Researcher: The target is a YopX protein domain-containing protein from Flavobacteriales, with this sequence: MTAQIGEILLIDHQQYIIAEQPLHNYFKKLDHPPYFTPPSPTCWRGYYGKWELRDDELFLINFKGYLDDLNEVDLAYLFPGQEDVFAKWYSGIVKIPQGKLINFNQLTHTSIYEEDLMLCFENGKLIDYIVHSNCTNSEREVEI

The starting antibody Fv is: VH: QITLKESGPTLVKPTQTLTLTCTFSGFLLELPGISDSWIRQPPGKALEWLASINRDGEKYYNPSLKSRLTVTKDTSKNQVVLTMTNMDPVDTATYYCARSNNNIYSYWGQGTLVTVSS VL: DIQMTQSPSSLSTSVGDRVTITCRASQDISNNLAWYQQKPGKAPKLLIYDATSRASGVASRFSGSGSGTDFTFTISSLQPEDVATYFCQQYDSLPLTFGQGTKLEIK

The two are predicted to dock like this:
Amino acid sequence: MTAQIGEILLIDHQQYIIAEQPLHNYFKKLDHPPYFTPPSPTCWRGYYGKWELRDDELFLINFKGYLDDLNEVDLAYLFPGQEDVFAKWYSGIVKIPQGKLINFNQLTHTSIYEEDLMLCFENGKLIDYIVHSNCTNSEREVEI
Amino acid sequence: QITLKESGPTLVKPTQTLTLTCTFSGFLLELPGISDSWIRQPPGKALEWLASINRDGEKYYNPSLKSRLTVTKDTSKNQVVLTMTNMDPVDTATYYCARSNNNIYSYWGQGTLVTVSS
Amino acid sequence: DIQMTQSPSSLSTSVGDRVTITCRASQDISNNLAWYQQKPGKAPKLLIYDATSRASGVASRFSGSGSGTDFTFTISSLQPEDVATYFCQQYDSLPLTFGQGTKLEIK
């Protein structure tokens, strides 16, 4: 299984990599969702989003998709006439690993940090957050 | 939306100790680069950084004022407190609390004017 | 300590004019520079960070350029609501330091 490239979430002018795909829920609601061609094994979804948390609201601020004819498309392809799009369709949890690295599995290329900041969204709005500590329940040494 | 509000005395006599409290409200994300700071502005003059306390409780002080400053944080009350000893009329300024991510300040309180006079 | 020197100290110009304010650091600060707007009686508002990046919700007429020691803040077409004092701030090293400000007025 090839690790998938994450999307960018901008919070307070810092960039974070997220594994969640908030546009997936949008595409599920369409009668004829666009088909995107994977540009590489690390991007099976065929598209890449850039997001921003503005106060409590999640916005899509950039988009790149790859069509069947290898043409790249941008945000206007999905949302003509809009610059930044409030993600009102999205409900779910976005995880941001943070703090010091406490474990790295070289076999799976998995990094475990001291904490996971879990952002809880409902209809595009941040309604809660949880900091989940990875240190207090199980400490792990870095493995080689 | 995050809001910050400074509270404390507006008039202090020379030699007294000033205590200011910053109270935060709204969703307070504890990102790694978060730092809460006190910054003052004397009338008509540049902003002057006084002190910061980061997420992990590490404290940083302006070296020119370090002997007079103490900053503390109470995360259960969402408060950051500045104490400044031996106040002098030159310390008359508007005092702001502000929240930064990596020392870039997106969130500021409205400020409180502190006048130091006999 | 890194000194931040702004020029000019004040500026009076007309609506629609291009405004240029400079900030010089006493040593190399890379791109660790922010620009703030402060209206009378109000707290500063972040406009530009990392020398060139516009903060969220900031109008496109505001821009920043430069690196190292010499930085420029530009308003491409001055609007009446842009009357304010503008400050730079370095965050390359502690203590954090600010420019003395440029007071911008309309003729």
């Amino acid at each position: 299984m090839t690790a998938q490239i994450g999307e960018i979430l901008l919070i307070d002018h810092q960039q974070y990599i997220i594994a969640e795909q908030p546009l997936h829920n949008y595409f599920k609601k369409l009668d004829h969702p666009p088909y995107f061609t994977p540009p590489s094994p690390t991007c099976w979804r065929g598209y890449y989003g850039k997001w921003e948390l503005r106060d409590d609201e999640l916005f899509l601020i950039n988009f790149k998709g790859y069509l069947d004819d290898l043409n790249e498309v941008d945000l206007a392809y999905l949302f003509p006439g809009q610059e930044d799009v409030f993600a009102k369709w999205y409900s779910g949890i976005v995880k941001i690993p943070q703090g010091k690295l406490i474990n790295f599995n070289q076999l799976t290329h998995t990094s475990i940090y001291e904490e996971d900041l879990m952002l809880c969204f409902e209809n595009g709005k941040l309604i809660d957050y949880i900091v989940h500590s990875n240190c207090t329940n199980s400490e792990r040494e870095v493995e080689i | 939306q995050i809001t910050l509000k400074e509270s404390g005395p507006t008039l202090v006599k020379p030699t007294q100790t000033l205590t200011l409290t910053c109270t935060f409200s709204g969703f307070l994300l504890e990102l790694p680069g978060i730092s809460d700071s006190w910054i003052r502005q004397p009338p008509g003059k540049a902003l002057e950084w006084l002190a910061s306390i980061n997420r992990d409780g590490e404290k940083y002080y302006n070296p020119s004022l370090k002997s007079r400053l103490t900053v503390t944080k109470d995360t259960s009350k969402n408060q950051v407190v500045l104490t400044m000893t031996n106040m002098d009329p030159v310390d008359t300024a508007t005092y702001y609390c502000a929240r930064s991510n990596n020392n870039i300040y997106s969130y500021w309180g409205q400020g409180t004017l502190v006048t130091v006079s006999s | 300590d890194i000194q931040m020197t702004q020029s000019p100290s004040s500026l009076s110009t007309s609506v629609g004019d291009r405004v240029t304010i400079t900030c010089r650091a006493s040593q190399d600060i890379s791109n660790n520079l922010a620009w703030y707007q402060q209206k009378p009686g109000k707290a500063p508002k972040l406009l530009i960070y990392d020398a060139t990046s516009r903060a969220s919700g900031v109008a496109s007429r505001f821009s920043g350029s430069g690196s190292g020691t010499d930085f420029t803040f530009t308003i491409s077409s001055l609007q009446p609501e842009d009357v304010a004092t503008y400050f730079c701030q370095q965050y390359d090293s502690l203590p954090l330091t600010f420019g003395q400000g440029t007071k911008l007025e309309i003729k």

Modeller: All structures and outcomes here are predictions from a model, and none has been checked by experiment.

Researcher: Numbering sequentially along each chain, the first trial pairs VH R55Y in CDR-H2 with VH N102H in CDR-H3. What happens?

Modeller: The pair is predicted to weaken binding. In the starting design, VH Arg55 forms a salt bridge with target Glu115, and VH Asn102 hydrogen-bonds to target Gln14. The variant cannot be placed reliably, so its contacts are unknown. Tyrosine lacks the charge for that bridge, but either swap could be responsible.

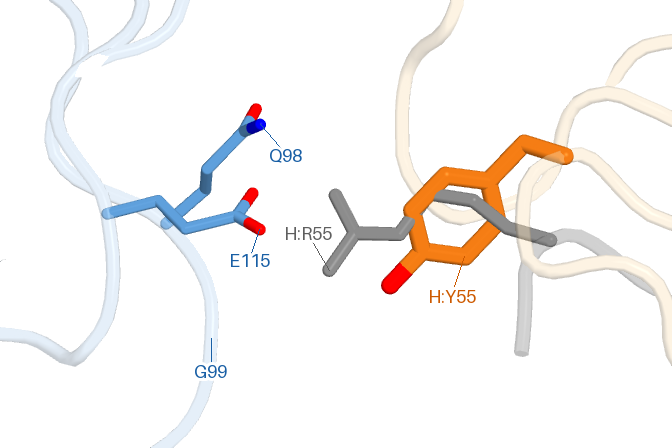
VH R55Y near target Gln98, Gly99 and Glu115, with the old side chain gray, the new one orange and target residues blue. The close-ups each come from a single predicted structure, whose polar contacts are dashed; the text follows the consensus of the predictions, so the two can differ.

Researcher: What about VH L29M, in CDR-H1?

Modeller: It is computed to be unfavorable. VH Leu29 rests against target Leu126 and Tyr129, both on strands, while the methionine variant has no dependable docked structure. Methionine is also hydrophobic, but its greater flexibility may make it costlier to hold in place.

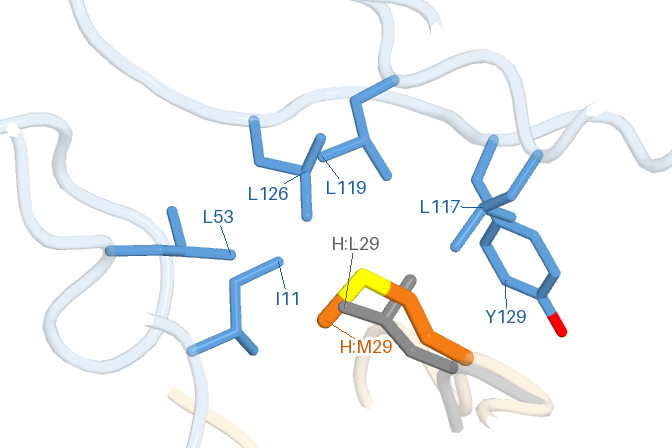
VH L29M with target Leu119, Leu126 and Tyr129 among its neighbors.

Researcher: And VH Y107R, in CDR-H3?

Modeller: That swap is predicted to destabilize the complex. VH Tyr107 only grazes target Asp12 and Asp55. Arginine might seem a natural partner for those acids, but its placement is uncertain, and the contacts do not explain the result.

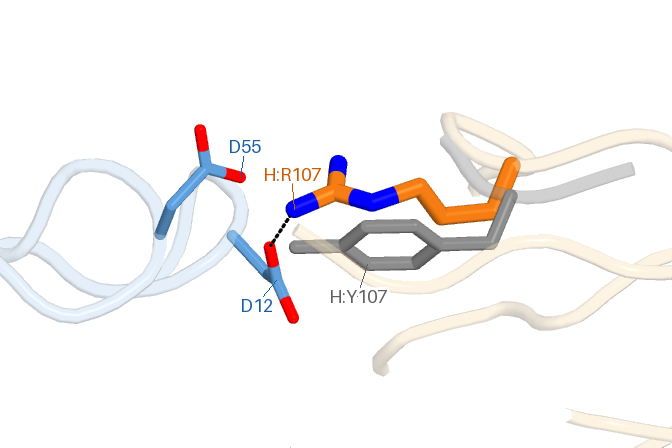
VH Y107R beside target Asp12 and Asp55.

Researcher: How does VH F27W fare in CDR-H1?

Modeller: It is predicted to impair binding. VH Phe27 lies along the target strand from Leu126 to Tyr129. No trustworthy arrangement emerges with tryptophan, whose larger ring may be hard to accommodate there.

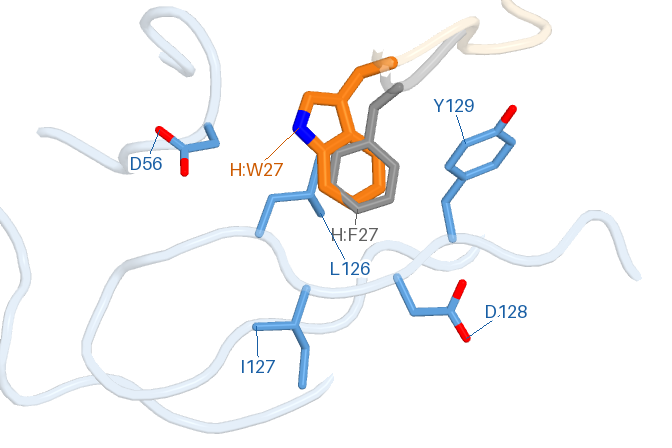
VH F27W alongside target Leu126, Ile127, Asp128 and Tyr129.

Researcher: What comes of VH G57D in CDR-H2 together with VH S106A in CDR-H3?

Modeller: The combination is computed to be unfavorable. VH Gly57 has no consistent target contact, whereas VH Ser106 hydrogen-bonds to target Asp12 and His13. The new geometry is unresolved. Losing the serine hydroxyl could matter, but so could replacing a flexible glycine with a charged residue.

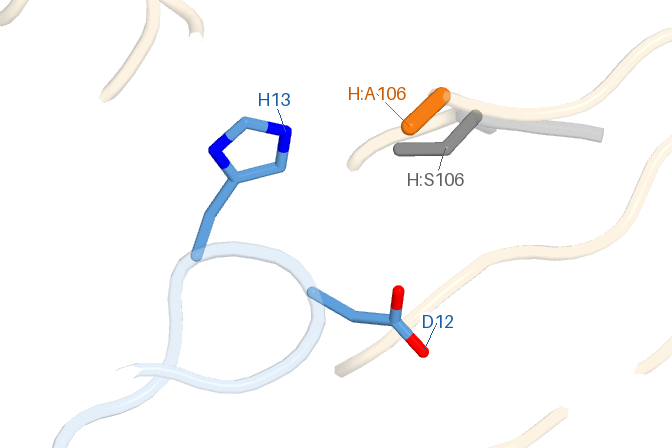
VH S106A next to target Asp12 and His13.

Researcher: Suppose the swaps are VH R55N and VH N102L.

Modeller: Together they are predicted to weaken binding. The modelled complex is too uncertain to read, but asparagine cannot keep the salt bridge to target Glu115, and a leucine side chain cannot hydrogen-bond to target Gln14. Both trials at these positions suggest that the original polar pairings are useful, without separating their contributions.

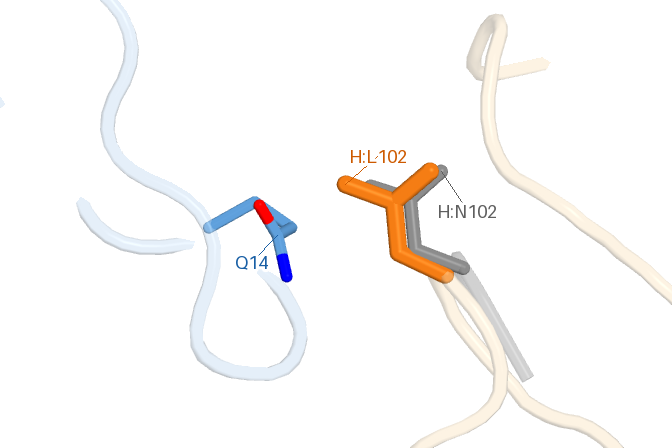
VH N102L with target Gln14.

Researcher: What does VH F27N do alongside VH I104T, in CDR-H3?

Modeller: This pair is predicted to destabilize the complex, so the starting design remains the running best. VH Phe27 covers the target strand around Leu126, and VH Ile104 leans on target His13. Neither replacement can be located with confidence. Both are smaller and more polar, so lost hydrophobic contact is a plausible cause.

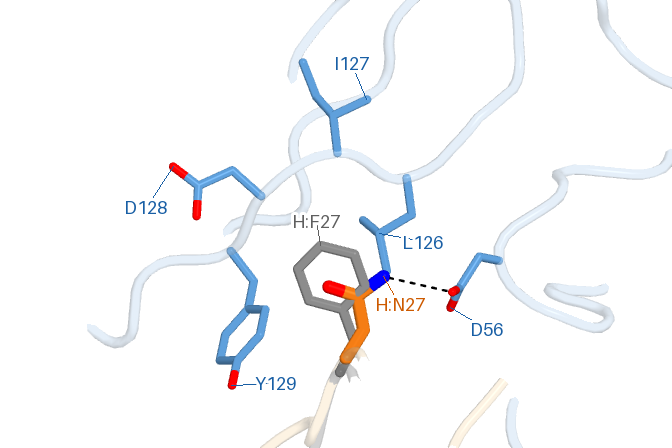
VH F27N near target Asp56 and the stretch from Leu126 to Tyr129.

Researcher: What about VH E30P, in CDR-H1?

Modeller: It is predicted to strengthen binding and enters the running best. VH Glu30 makes a backbone hydrogen bond to target Gln98. Proline keeps that bond and adds contact with target Leu117 and Tyr129. Its nonpolar ring probably suits this surface better than a carboxylate, and may also steady the loop.

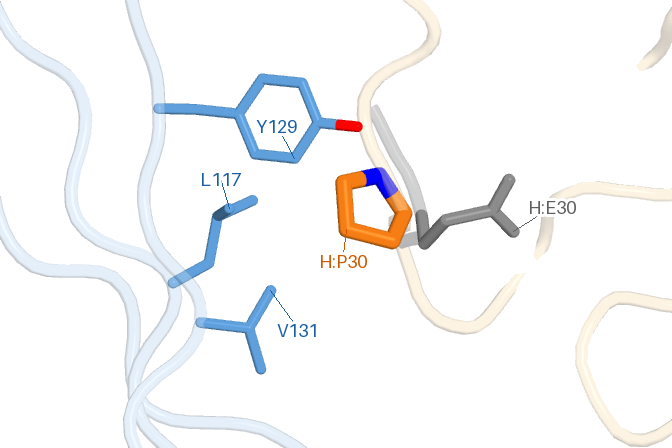
VH E30P with target Leu117, Tyr129 and Val131.

Researcher: On that background, what does VH L29Y do?

Modeller: Predicted binding is essentially unchanged, so the swap is not kept. VH Leu29 touches target Leu119, Leu126 and Tyr129, and tyrosine extends that reach to target Ile11, Leu53 and Leu117. Meanwhile, VH Pro30 trades target Leu117 for Val131. Broader contact need not be a net gain, perhaps because fitting the ring has its own cost.

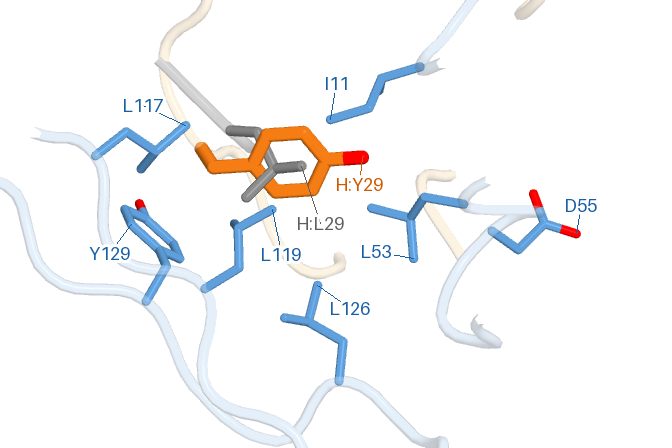
VH L29Y among target Ile11, Leu53, Leu117, Leu119, Leu126 and Tyr129.

Researcher: And VH P32K, further along the same loop?

Modeller: The swap is predicted to improve binding and is carried forward. VH Pro32 simply rests on target Gln98. Lysine retains that contact, adds a backbone hydrogen bond to it, touches target Gly99 and forms salt bridges with target Glu114 and Glu115. Matching this acidic patch is a likely reason for the gain.

Elsewhere, VH Pro30 picks up target Val131, and VH Tyr107 replaces VH Ser106 in hydrogen-bonding to target Asp12. VH Leu28 loses its backbone hydrogen bond to target Tyr129.

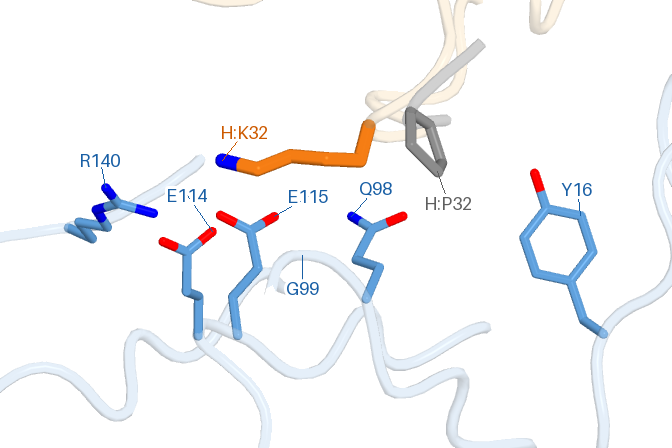
VH P32K near target Gln98, Gly99, Glu114 and Glu115.

Researcher: How does VH N101R, in CDR-H3, compare with the running best?

Modeller: It is computed to be unfavorable. VH Asn101 hydrogen-bonds to the target's Ile11 backbone and Tyr16, and sits against target Asp12 and Gln14. Arginine keeps those partners and even hydrogen-bonds to Gln14, but VH Leu31 loses contact with target Tyr16. The longer side chain may disturb the neighboring fit.

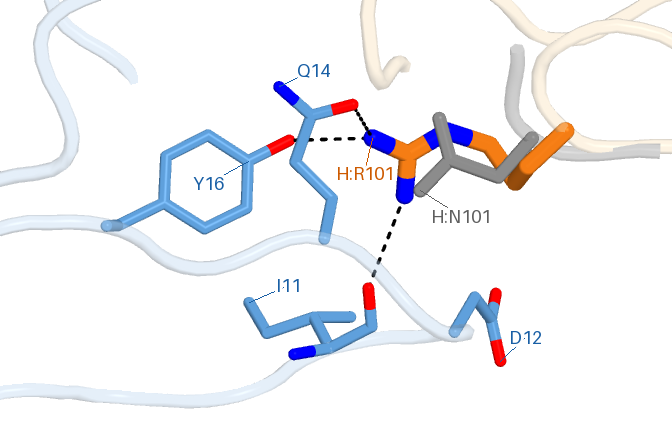
VH N101R with target Ile11, Asp12, Gln14 and Tyr16.

Researcher: What if VH N101S comes with VH I104R?

Modeller: That is predicted to impair binding, and neither swap stays. Serine retains only the contact with target Asp12, giving up asparagine's hydrogen bonds. VH Ile104 now just brushes target His13 and Gln14, while arginine there hydrogen-bonds to the His13 backbone. VL Leu46 also loses its contact with that histidine. Serine may be too short, though the effects cannot be separated.

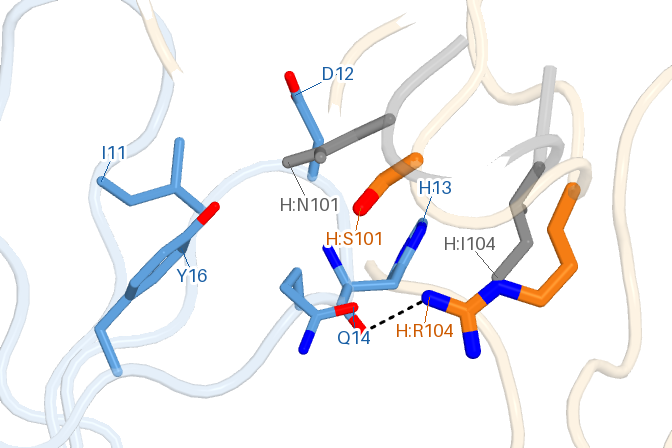
VH N101S and VH I104R around target Ile11, Asp12, His13, Gln14 and Tyr16.

Researcher: What happens with VL Y49F, in the framework?

Modeller: It is computed to be roughly neutral, and the running best keeps tyrosine. Either ring lies against target His13, suggesting that the hydroxyl contributes little.

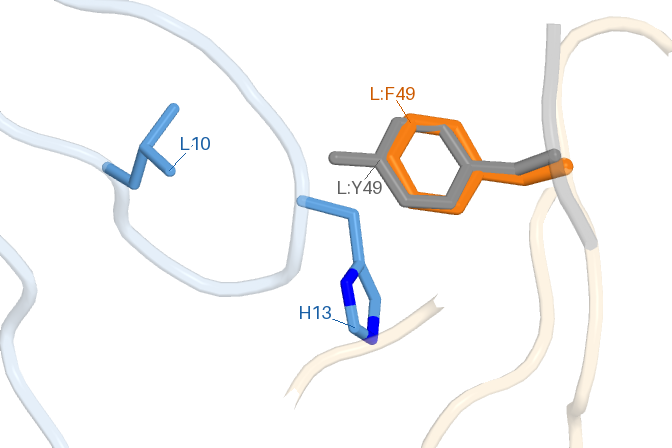
VL Y49F beside target Leu10 and His13.

Researcher: And VH F27I combined with VH L29Y?

Modeller: The pair is predicted to strengthen binding greatly and joins the running best. VH Ile27 keeps phenylalanine's contacts with target Leu126, Ile127 and Tyr129, but not Asp128. VH Tyr29 again adds target Ile11, Leu53 and Leu117 to leucine's partners, and VH Gln1 gains a backbone hydrogen bond to target Asp56.

A smaller neighbor may let the tyrosine settle better. However, F27I never appears alone, and the neutral L29Y trial precedes P32K, so neither swap can take the credit.

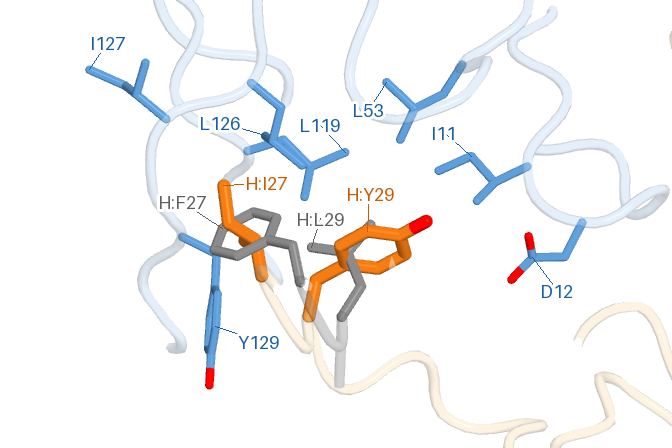
VH F27I and VH L29Y with target Ile11, Leu53, Leu119, Leu126, Ile127 and Tyr129.

Researcher: Which design is best overall?

Modeller: The one carrying VH F27I, L29Y, E30P and P32K. It has a confidently modelled interface and is predicted to bind far better than the start: VH: QITLKESGPTLVKPTQTLTLTCTFSGILYPLKGISDSWIRQPPGKALEWLASINRDGEKYYNPSLKSRLTVTKDTSKNQVVLTMTNMDPVDTATYYCARSNNNIYSYWGQGTLVTVSS VL: DIQMTQSPSSLSTSVGDRVTITCRASQDISNNLAWYQQKPGKAPKLLIYDATSRASGVASRFSGSGSGTDFTFTISSLQPEDVATYFCQQYDSLPLTFGQGTKLEIK

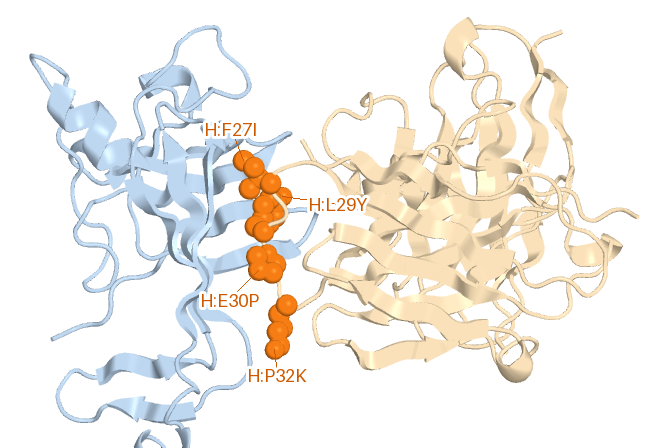
The whole final complex, with the target pale blue, the binder pale orange and side chains that differ from the start as orange spheres.

Researcher: So what does this target want from a binder?

Modeller: The predictions favor a CDR-H1 that covers the target's hydrophobic strands, with VH Ile27 and aromatic Tyr29 together, followed by nonpolar Pro30 and Leu31. They also favor positive side chains at VH 32 and 55, which in the final model pair with target Glu114 and Glu115 respectively.

Around target Asp12 to Tyr16, the preferred design keeps hydrogen bonds from VH Asn101, Asn102, Ser106 and Tyr107, plus an aromatic ring at VL 49 against target His13.

On the backgrounds tried, the predictions argue against tryptophan at VH 27, methionine at VH 29 and arginine at VH 101 or 107. They also disfavor the paired swaps that remove existing polar partners or make VH 27 and 104 more polar.